Designing a minibinder against FliA

This site on the flagellar biosynthesis protein FliA poses a mixed chemical problem. Its helices expose greasy side chains beside amides and charged groups, so a binder has to cover a nonpolar patch without burying polar atoms that lack partners. Every structure and binding outcome here comes from computation rather than experiment.

Target sequence: MTAKEYLRQAYRLNERINSHIEELENLRDLSTRIQGVSYGEHIPSPNRPTDAPFTKVLFKIMDYQEKINHEIDTLVDLKAEMEDAIEKLFNVDERLLLRYRYLDNHSWEEIGVLLNASVRTVHRIHSSALQNFSVPE

Starting binder, 93 residues: LKKALLLNLDIQLENSEAIKALENDPEFMKVFKAVSASIIRRVKRYLARYGGAFAGDDDSLSDEELKEEIAKMSAEEVLAKLEKKFKKLEAVQ

This is the structural model for those sequences.
Amino acid sequence: MTAKEYLRQAYRLNERINSHIEELENLRDLSTRIQGVSYGEHIPSPNRPTDAPFTKVLFKIMDYQEKINHEIDTLVDLKAEMEDAIEKLFNVDERLLLRYRYLDNHSWEEIGVLLNASVRTVHRIHSSALQNFSVPE
Amino acid sequence: LKKALLLNLDIQLENSEAIKALENDPEFMKVFKAVSASIIRRVKRYLARYGGAFAGDDDSLSDEELKEEIAKMSAEEVLAKLEKKFKKLEAVQ
């Protein structure tokens, strides 16, 4: 596995988590509307929580919670490993660049502002950082 | 990461009345308890790494011990544990 392939894993996983969070928020909104309609009617029903549409939404929420929770574990483990590996670089700018790019998901332009450097200089530091990076395992 | 954990906790707490109403559904309760144990474990791990003064406050239960403890609880007891974790996590800056 190349250094770039290793470092991009956190970015790809973070994008997947964000997508699942958006869907979880949509399901949360759906669940709230279903509950809100029931309370607004002032009719407590022993069958309401077992209604197939509402129960299906609750199960779907929990399915997404499980997906996100598992992905969070993987991301936390991966980020901790990446932090340790980045810290082995001697060059401060290389460490900062790899953190900004691969842990914080900044654009190349944002990294230029953060490092007070041109985008050309940012790409040069990036190439040097990848060359000096030791992929764990 | 904190925001995702707070969202997970908040959703379970927002649905508390529905969860209690489904307590007699063993399939639902099994899933609810599994998800709740998973959330609690992840909050514990987050607090241990980022919690500062809160890092030593959590119980020392293993993941399997936590699952077993939660399996014995009522829905209301699990929800109370989730609320306690929510307040603890919310207090971390």

In the starting model, binder helix 1 lies against the target's Leu24 and Arg28 and hydrogen bonds to its Gln65 and Asn69. Binder helix 2 covers the target's Leu58, Phe59 and Met62, then offers arginines to its Asp73 and Asp77. Each step mutates the best design so far, called the baseline, and is compared with it.

1. Would you keep the variant with A21D and L22F, or drop it? Either way; predicted binding hardly shifts, and the baseline stays. In binder helix 1, Ala21 has no steady partner and Asp21 only grazes the target's Pro46. Phe22 rests on the target's Phe54, whereas Leu22 meets its Thr50. Meanwhile binder Ala18 leaves Phe54, and binder Asn15 loses the target's Ser31 and Leu58, so gains and losses may cancel.

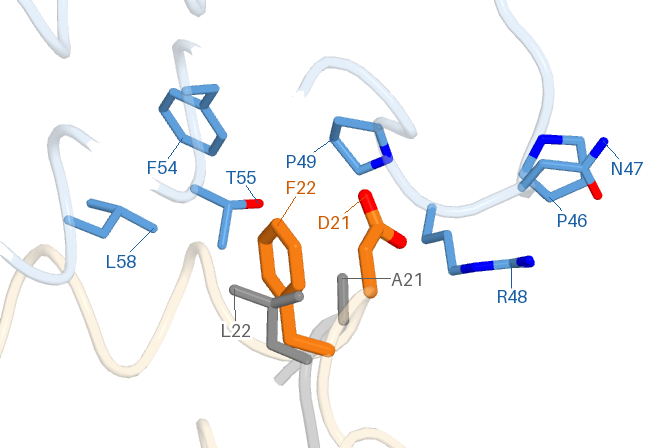
A21D and L22F near target Pro46 and Phe54, with old side chains in gray, new ones in orange and target residues in blue. Each close-up shows one of several predicted models, with close polar atoms joined by dashes; the text counts only contacts that most of the models share.

2. Could you tell me whether I11K improves the predicted affinity? No, it drops. Ile11 in binder helix 1 sits against the target's Leu24 and Arg28, and with lysine there the binder cannot be placed reliably. A likely cause is the exchange of nonpolar packing for a positive charge beside Arg28.

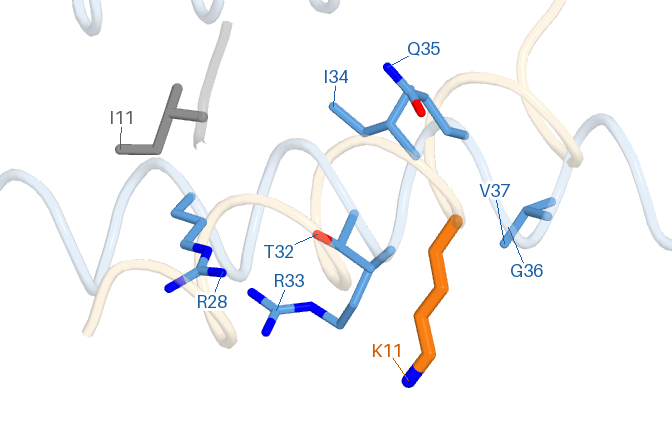
I11K laid onto the earlier design's pose, near target Arg28, Thr32 and Gln35.

3. Is I11V a neutral change for modelled binding? No, it is detrimental. Valine keeps the branched, nonpolar character of binder Ile11 but is a carbon smaller, and again no dependable pose emerges. Charge alone therefore cannot explain both results here; the position seems to need enough nonpolar reach to meet the target's Leu24 and Arg28.

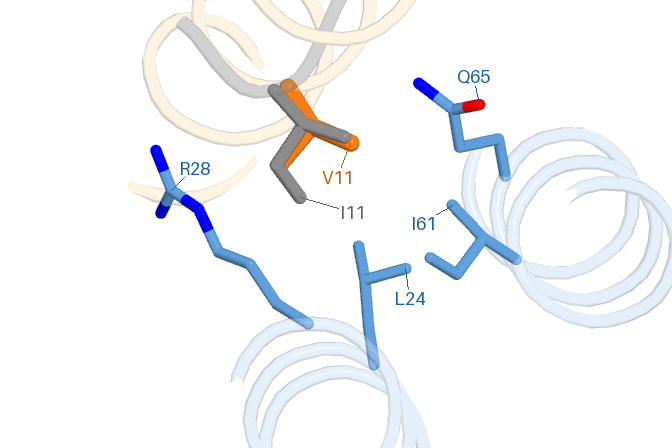
I11V beside target Leu24, Arg28, Ile61 and Gln65.

4. Is the R45K variant predicted to be a stronger binder? No, it is expected to bind about as well, so Arg45 stays. Lysine at this helix 2 position makes the same salt bridges to the target's Asp73 and Asp77, suggesting that either positive group serves. Elsewhere, binder Leu7 gains the target's Glu25, and binder Asn15 loses its hydrogen bond to the target's Ser31.

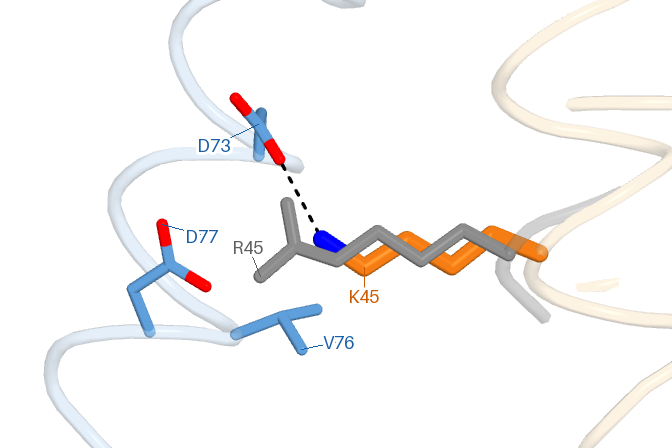
R45K with target Asp73, Val76 and Asp77.

5. Would you keep the R49F variant or drop it? Drop it; predicted binding suffers. Arg49 in binder helix 2 only brushes the target's Val76 and Ala80, yet with phenylalanine the binder's placement becomes uncertain. Such slight contacts do not explain the loss.

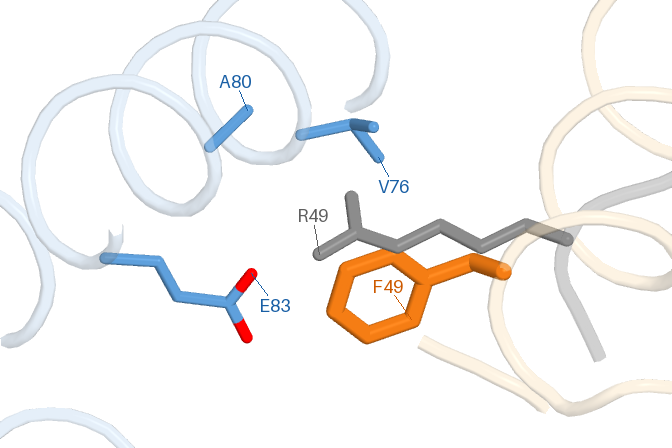
R49F near target Val76, Ala80 and Glu83.

6. Can you tell me whether N8Q improves the computed affinity? Yes, it improves, and this variant becomes the baseline. Asn8 in binder helix 1 hydrogen bonds to the target's Gln65 and Asn69. Gln8 retains the bond to Asn69 and a backbone bond to Gln65, and now packs against Gln65, perhaps thanks to its extra methylene. Binder Ile11 also reaches the target's Ile61, although binder Asn15 and Arg45 lose their links to the target's Ser31 and Asp77, respectively.

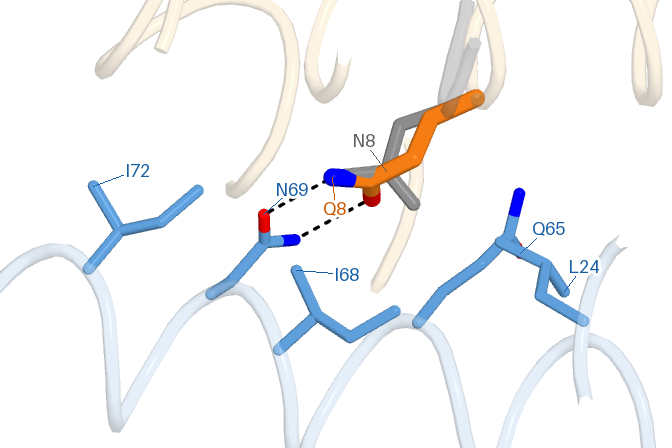
N8Q among target Gln65, Ile68 and Asn69.

7. Is V31Q neutral as far as predicted binding goes? No, it is beneficial, and it is carried forward. Val31 in binder helix 2 lies on the target's Phe59 and Met62. Glutamine gives up Phe59 but stays on Met62 and hydrogen bonds to the target's Asp63, while binder Gln8 loses its backbone bond to the target's Gln65. A nonpolar stem with a polar tip plausibly suits this border between greasy and acidic surface.

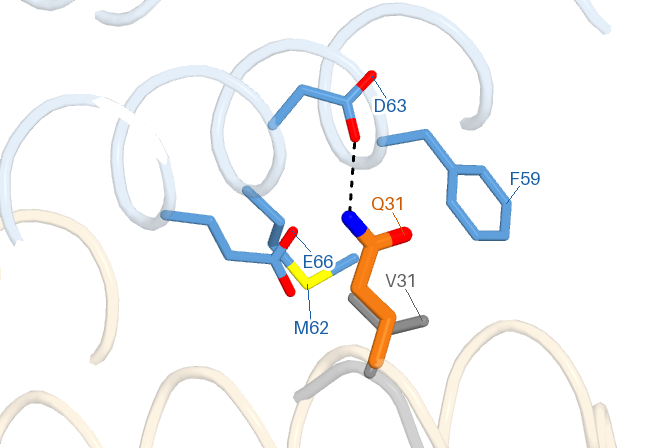
V31Q with target Phe59, Met62, Asp63 and Glu66.

8. Is the A48L variant a stronger binder in the model? No, it is predicted to be far weaker. Neither alanine nor leucine at this helix 2 position touches the target steadily, so the contacts offer no explanation. The extra bulk might disturb the binder's own fold.

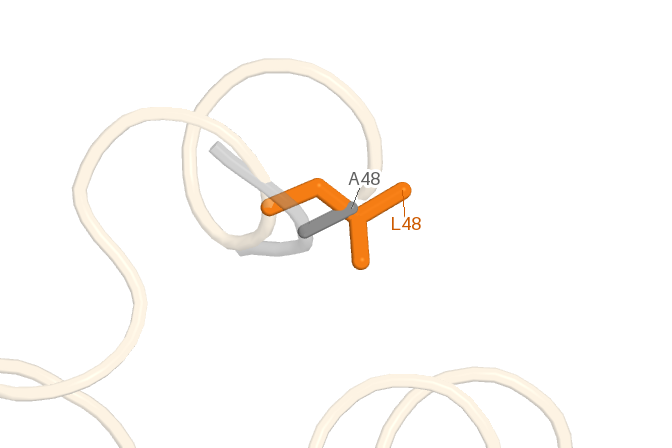
A48L, with no target residue close enough to be drawn.

9. Should Q12L be kept or dropped? Keep it; predicted binding improves, giving a new baseline. Gln12 in binder helix 1 scarcely reaches the target's Gln65, whereas leucine settles on its Met62, as does binder Ile19. Binder Gln8 also regains hydrogen bonding to Gln65. Better burial of the methionine may help outweigh the losses: binder Leu7 leaves the target's Arg28, and binder Ser38 and Arg42 lose hydrogen bonds to the target's Asn69.

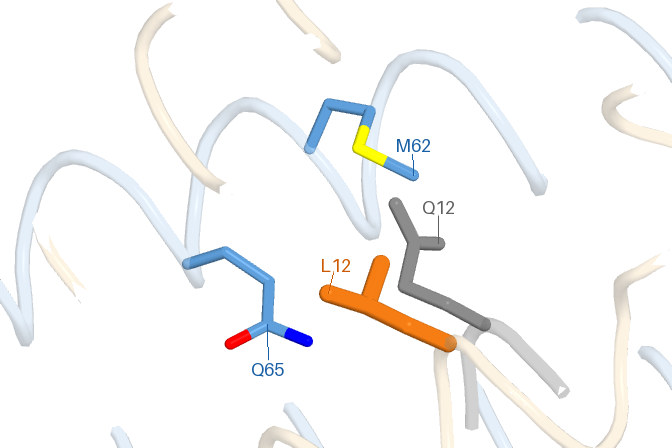
Q12L beside target Met62 and Gln65.

10. Would you tell me whether L22R improves the expected affinity? No, it holds steady, and Leu22 stays. In the baseline this helix 1 leucine rests on the target's Thr55. Arginine packs against the target's Thr55 and Leu58 and hydrogen bonds to Thr55 and the backbone of its Pro49. The new bonds may only repay the cost of taking a charged group partly out of water.

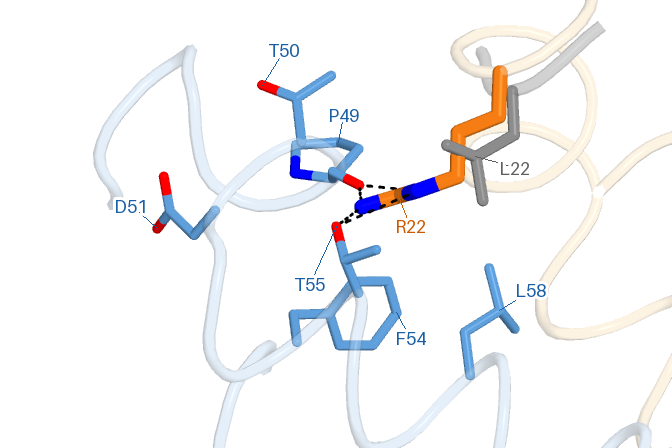
L22R near target Pro49, Thr55 and Leu58.

11. Is Q31V, a return to the starting residue, a neutral change in the model? Yes, predicted binding is about the same, and Gln31 stays. Valine holds on to the target's Met62 but gives up glutamine's hydrogen bonds to its Asp63 and Glu66, and binder Ala18 leaves the target's Pro49. The advantage seen in step 7 thus appears to depend on context, perhaps mattering less once binder Leu12 also covers Met62.

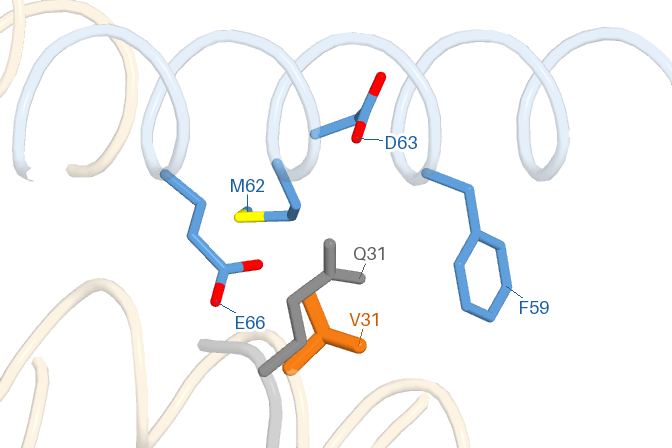
Q31V with target Phe59, Met62, Asp63 and Glu66.

12. Is the V35H variant expected to bind more strongly? No, it is predicted to be weaker. Like Val35 in binder helix 2, histidine lies against the target's Met62, Gln65 and Glu66. It adds hydrogen bonds to Gln65 and Glu66 but loses a backbone bond to the target's Asn69. Despite some gains elsewhere on helix 2, binder Leu12 and Ile19 come off Met62, and binder Gln8 loses a bond to Gln65. The larger ring may crowd helix 1 away.

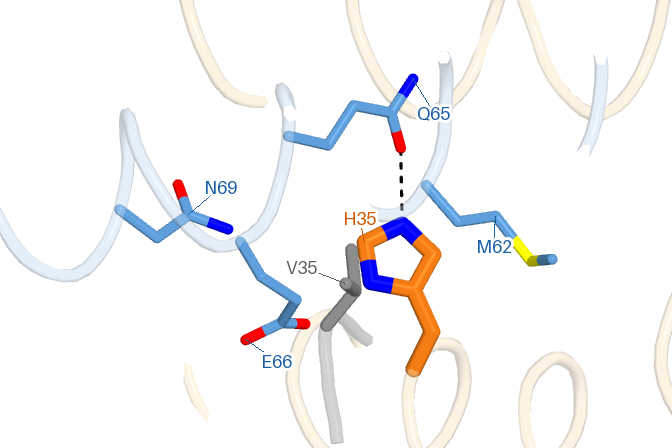
V35H among target Met62, Gln65, Glu66 and Asn69.

13. Would you keep R41Y or let it go? Either way; computed binding barely moves, and the baseline is unchanged. Arg41 in binder helix 2 forms a salt bridge with the target's Asp73, while tyrosine finds no lasting partner. The bridge may be dispensable because binder Arg45 can pair with the same aspartate.

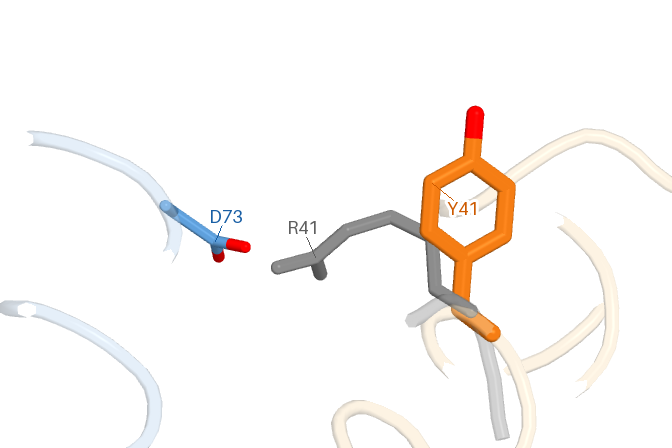
R41Y near target Asp73.

14. May I ask whether F28W improves the modelled affinity? No, it is steady, so Phe28 stays. Either ring at this helix 2 position covers the target's Leu58, Phe59 and Met62. With tryptophan, binder Ala18 loses the target's Pro49 and binder Ile19 loses Met62. The patch seems to accept a larger aromatic without rewarding it.

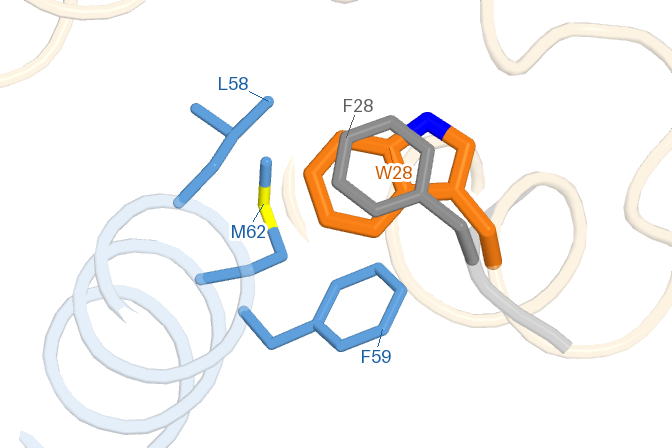
F28W against target Leu58, Phe59 and Met62.

15. Is Q8E a neutral mutation for predicted binding? No, it is highly detrimental. Binder Glu8 keeps the bond to the target's Asn69 and the backbone bond to its Gln65, but loses the other Gln65 bond and packs on the target's Leu24 instead of Gln65 and Ile68. Among wider shifts, binder Lys3 gains a salt bridge to the target's Glu25, while binder Glu14 loses its bridge to the target's Arg28. Glutamate's side chain cannot donate a hydrogen bond and is costly to bury, which may explain the result.

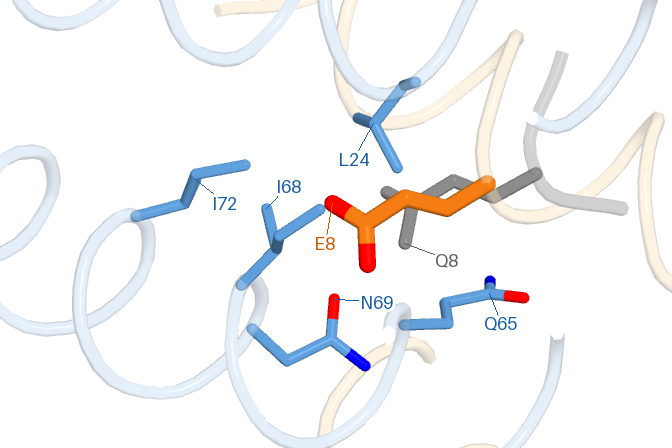
Q8E among target Leu24, Gln65, Ile68 and Asn69.

16. Does Q31P make a stronger binder in the model? No, it is predicted to make a much weaker one. Proline touches the target's Phe59 and Met62 but lacks glutamine's bonds to its Asp63 and Glu66. Valine lacks them too at no apparent cost in step 11, so distortion of binder helix 2 by proline is the likelier cause. In keeping with a shift, binder Leu12 leaves Met62, while binder Ser38 and Arg42 gain bonds to the target's Asn69.

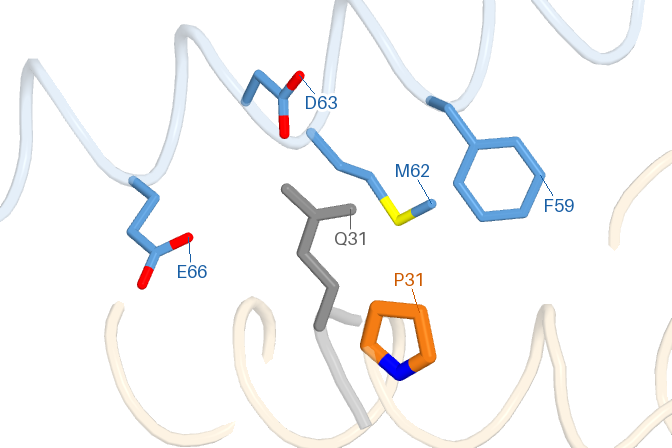
Q31P with target Phe59, Met62, Asp63 and Glu66.

17. Would you keep or drop the variant with L1K and N15L? Keep it; predicted binding improves, and it becomes the baseline. Leu1, in a binder loop, skims the target's Ile72 and Val76, and lysine there makes no steady contact. In binder helix 1, Asn15 meets the target's Leu58, while Leu15 also reaches its Ile61, which binder Ile11 gives up. A nonpolar side chain plausibly suits that surface better, but neither mutation is tried alone, so neither can take the credit.

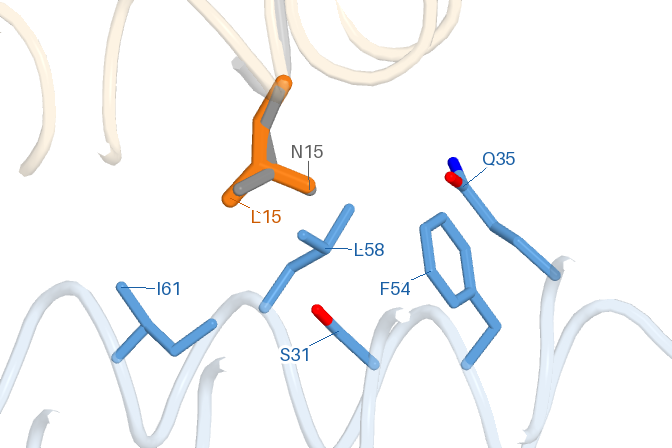
N15L near target Phe54, Leu58 and Ile61.

The best design overall carries L1K, N8Q, Q12L, N15L and V31Q. It is predicted to bind far better than the starting design, and its interface is modelled with confidence.

Final binder sequence: KKKALLLQLDILLELSEAIKALENDPEFMKQFKAVSASIIRRVKRYLARYGGAFAGDDDSLSDEELKEEIAKMSAEEVLAKLEKKFKKLEAVQ

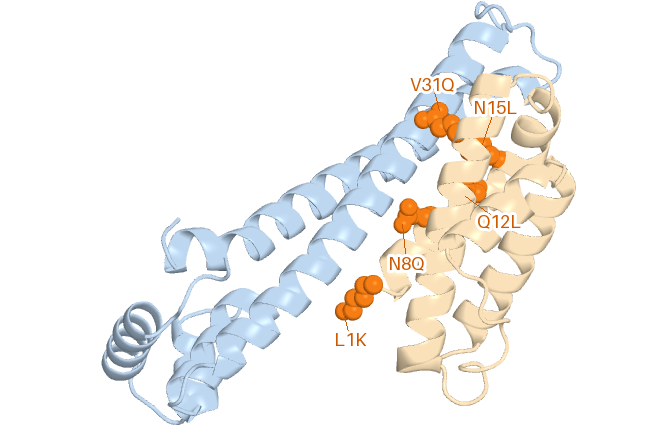
The whole final complex, with the target in pale blue, the binder in pale orange and side chains that differ from the start as orange spheres.

So what does this target want from a binder? The predictions favor nonpolar cover over the target's Leu58, Phe59, Ile61 and especially Met62. The binder supplies it with Leu12, Leu15, Ile19, Phe32 and an aromatic ring at position 28. Alongside, they favor isoleucine at binder position 11, against the target's Leu24 and Arg28, and a compact valine at binder position 35.

On the polar rim, they favor a neutral glutamine at binder position 8, facing the target's Gln65 and Asn69. Glutamine also suits binder position 31, though valine does about as well once Leu12 is present. Binder Asp10 and Glu14 pair with the target's Arg28, and binder Arg41 and Arg45 with its Asp73, although Arg41 appears dispensable and lysine can stand in at 45.

In the binder, the predictions argue against an acid at 8, lysine or the shorter valine at 11, proline at 31 and histidine at 35. They also disfavor leucine at 48 and phenylalanine at 49, even though those positions make little or no contact with the target.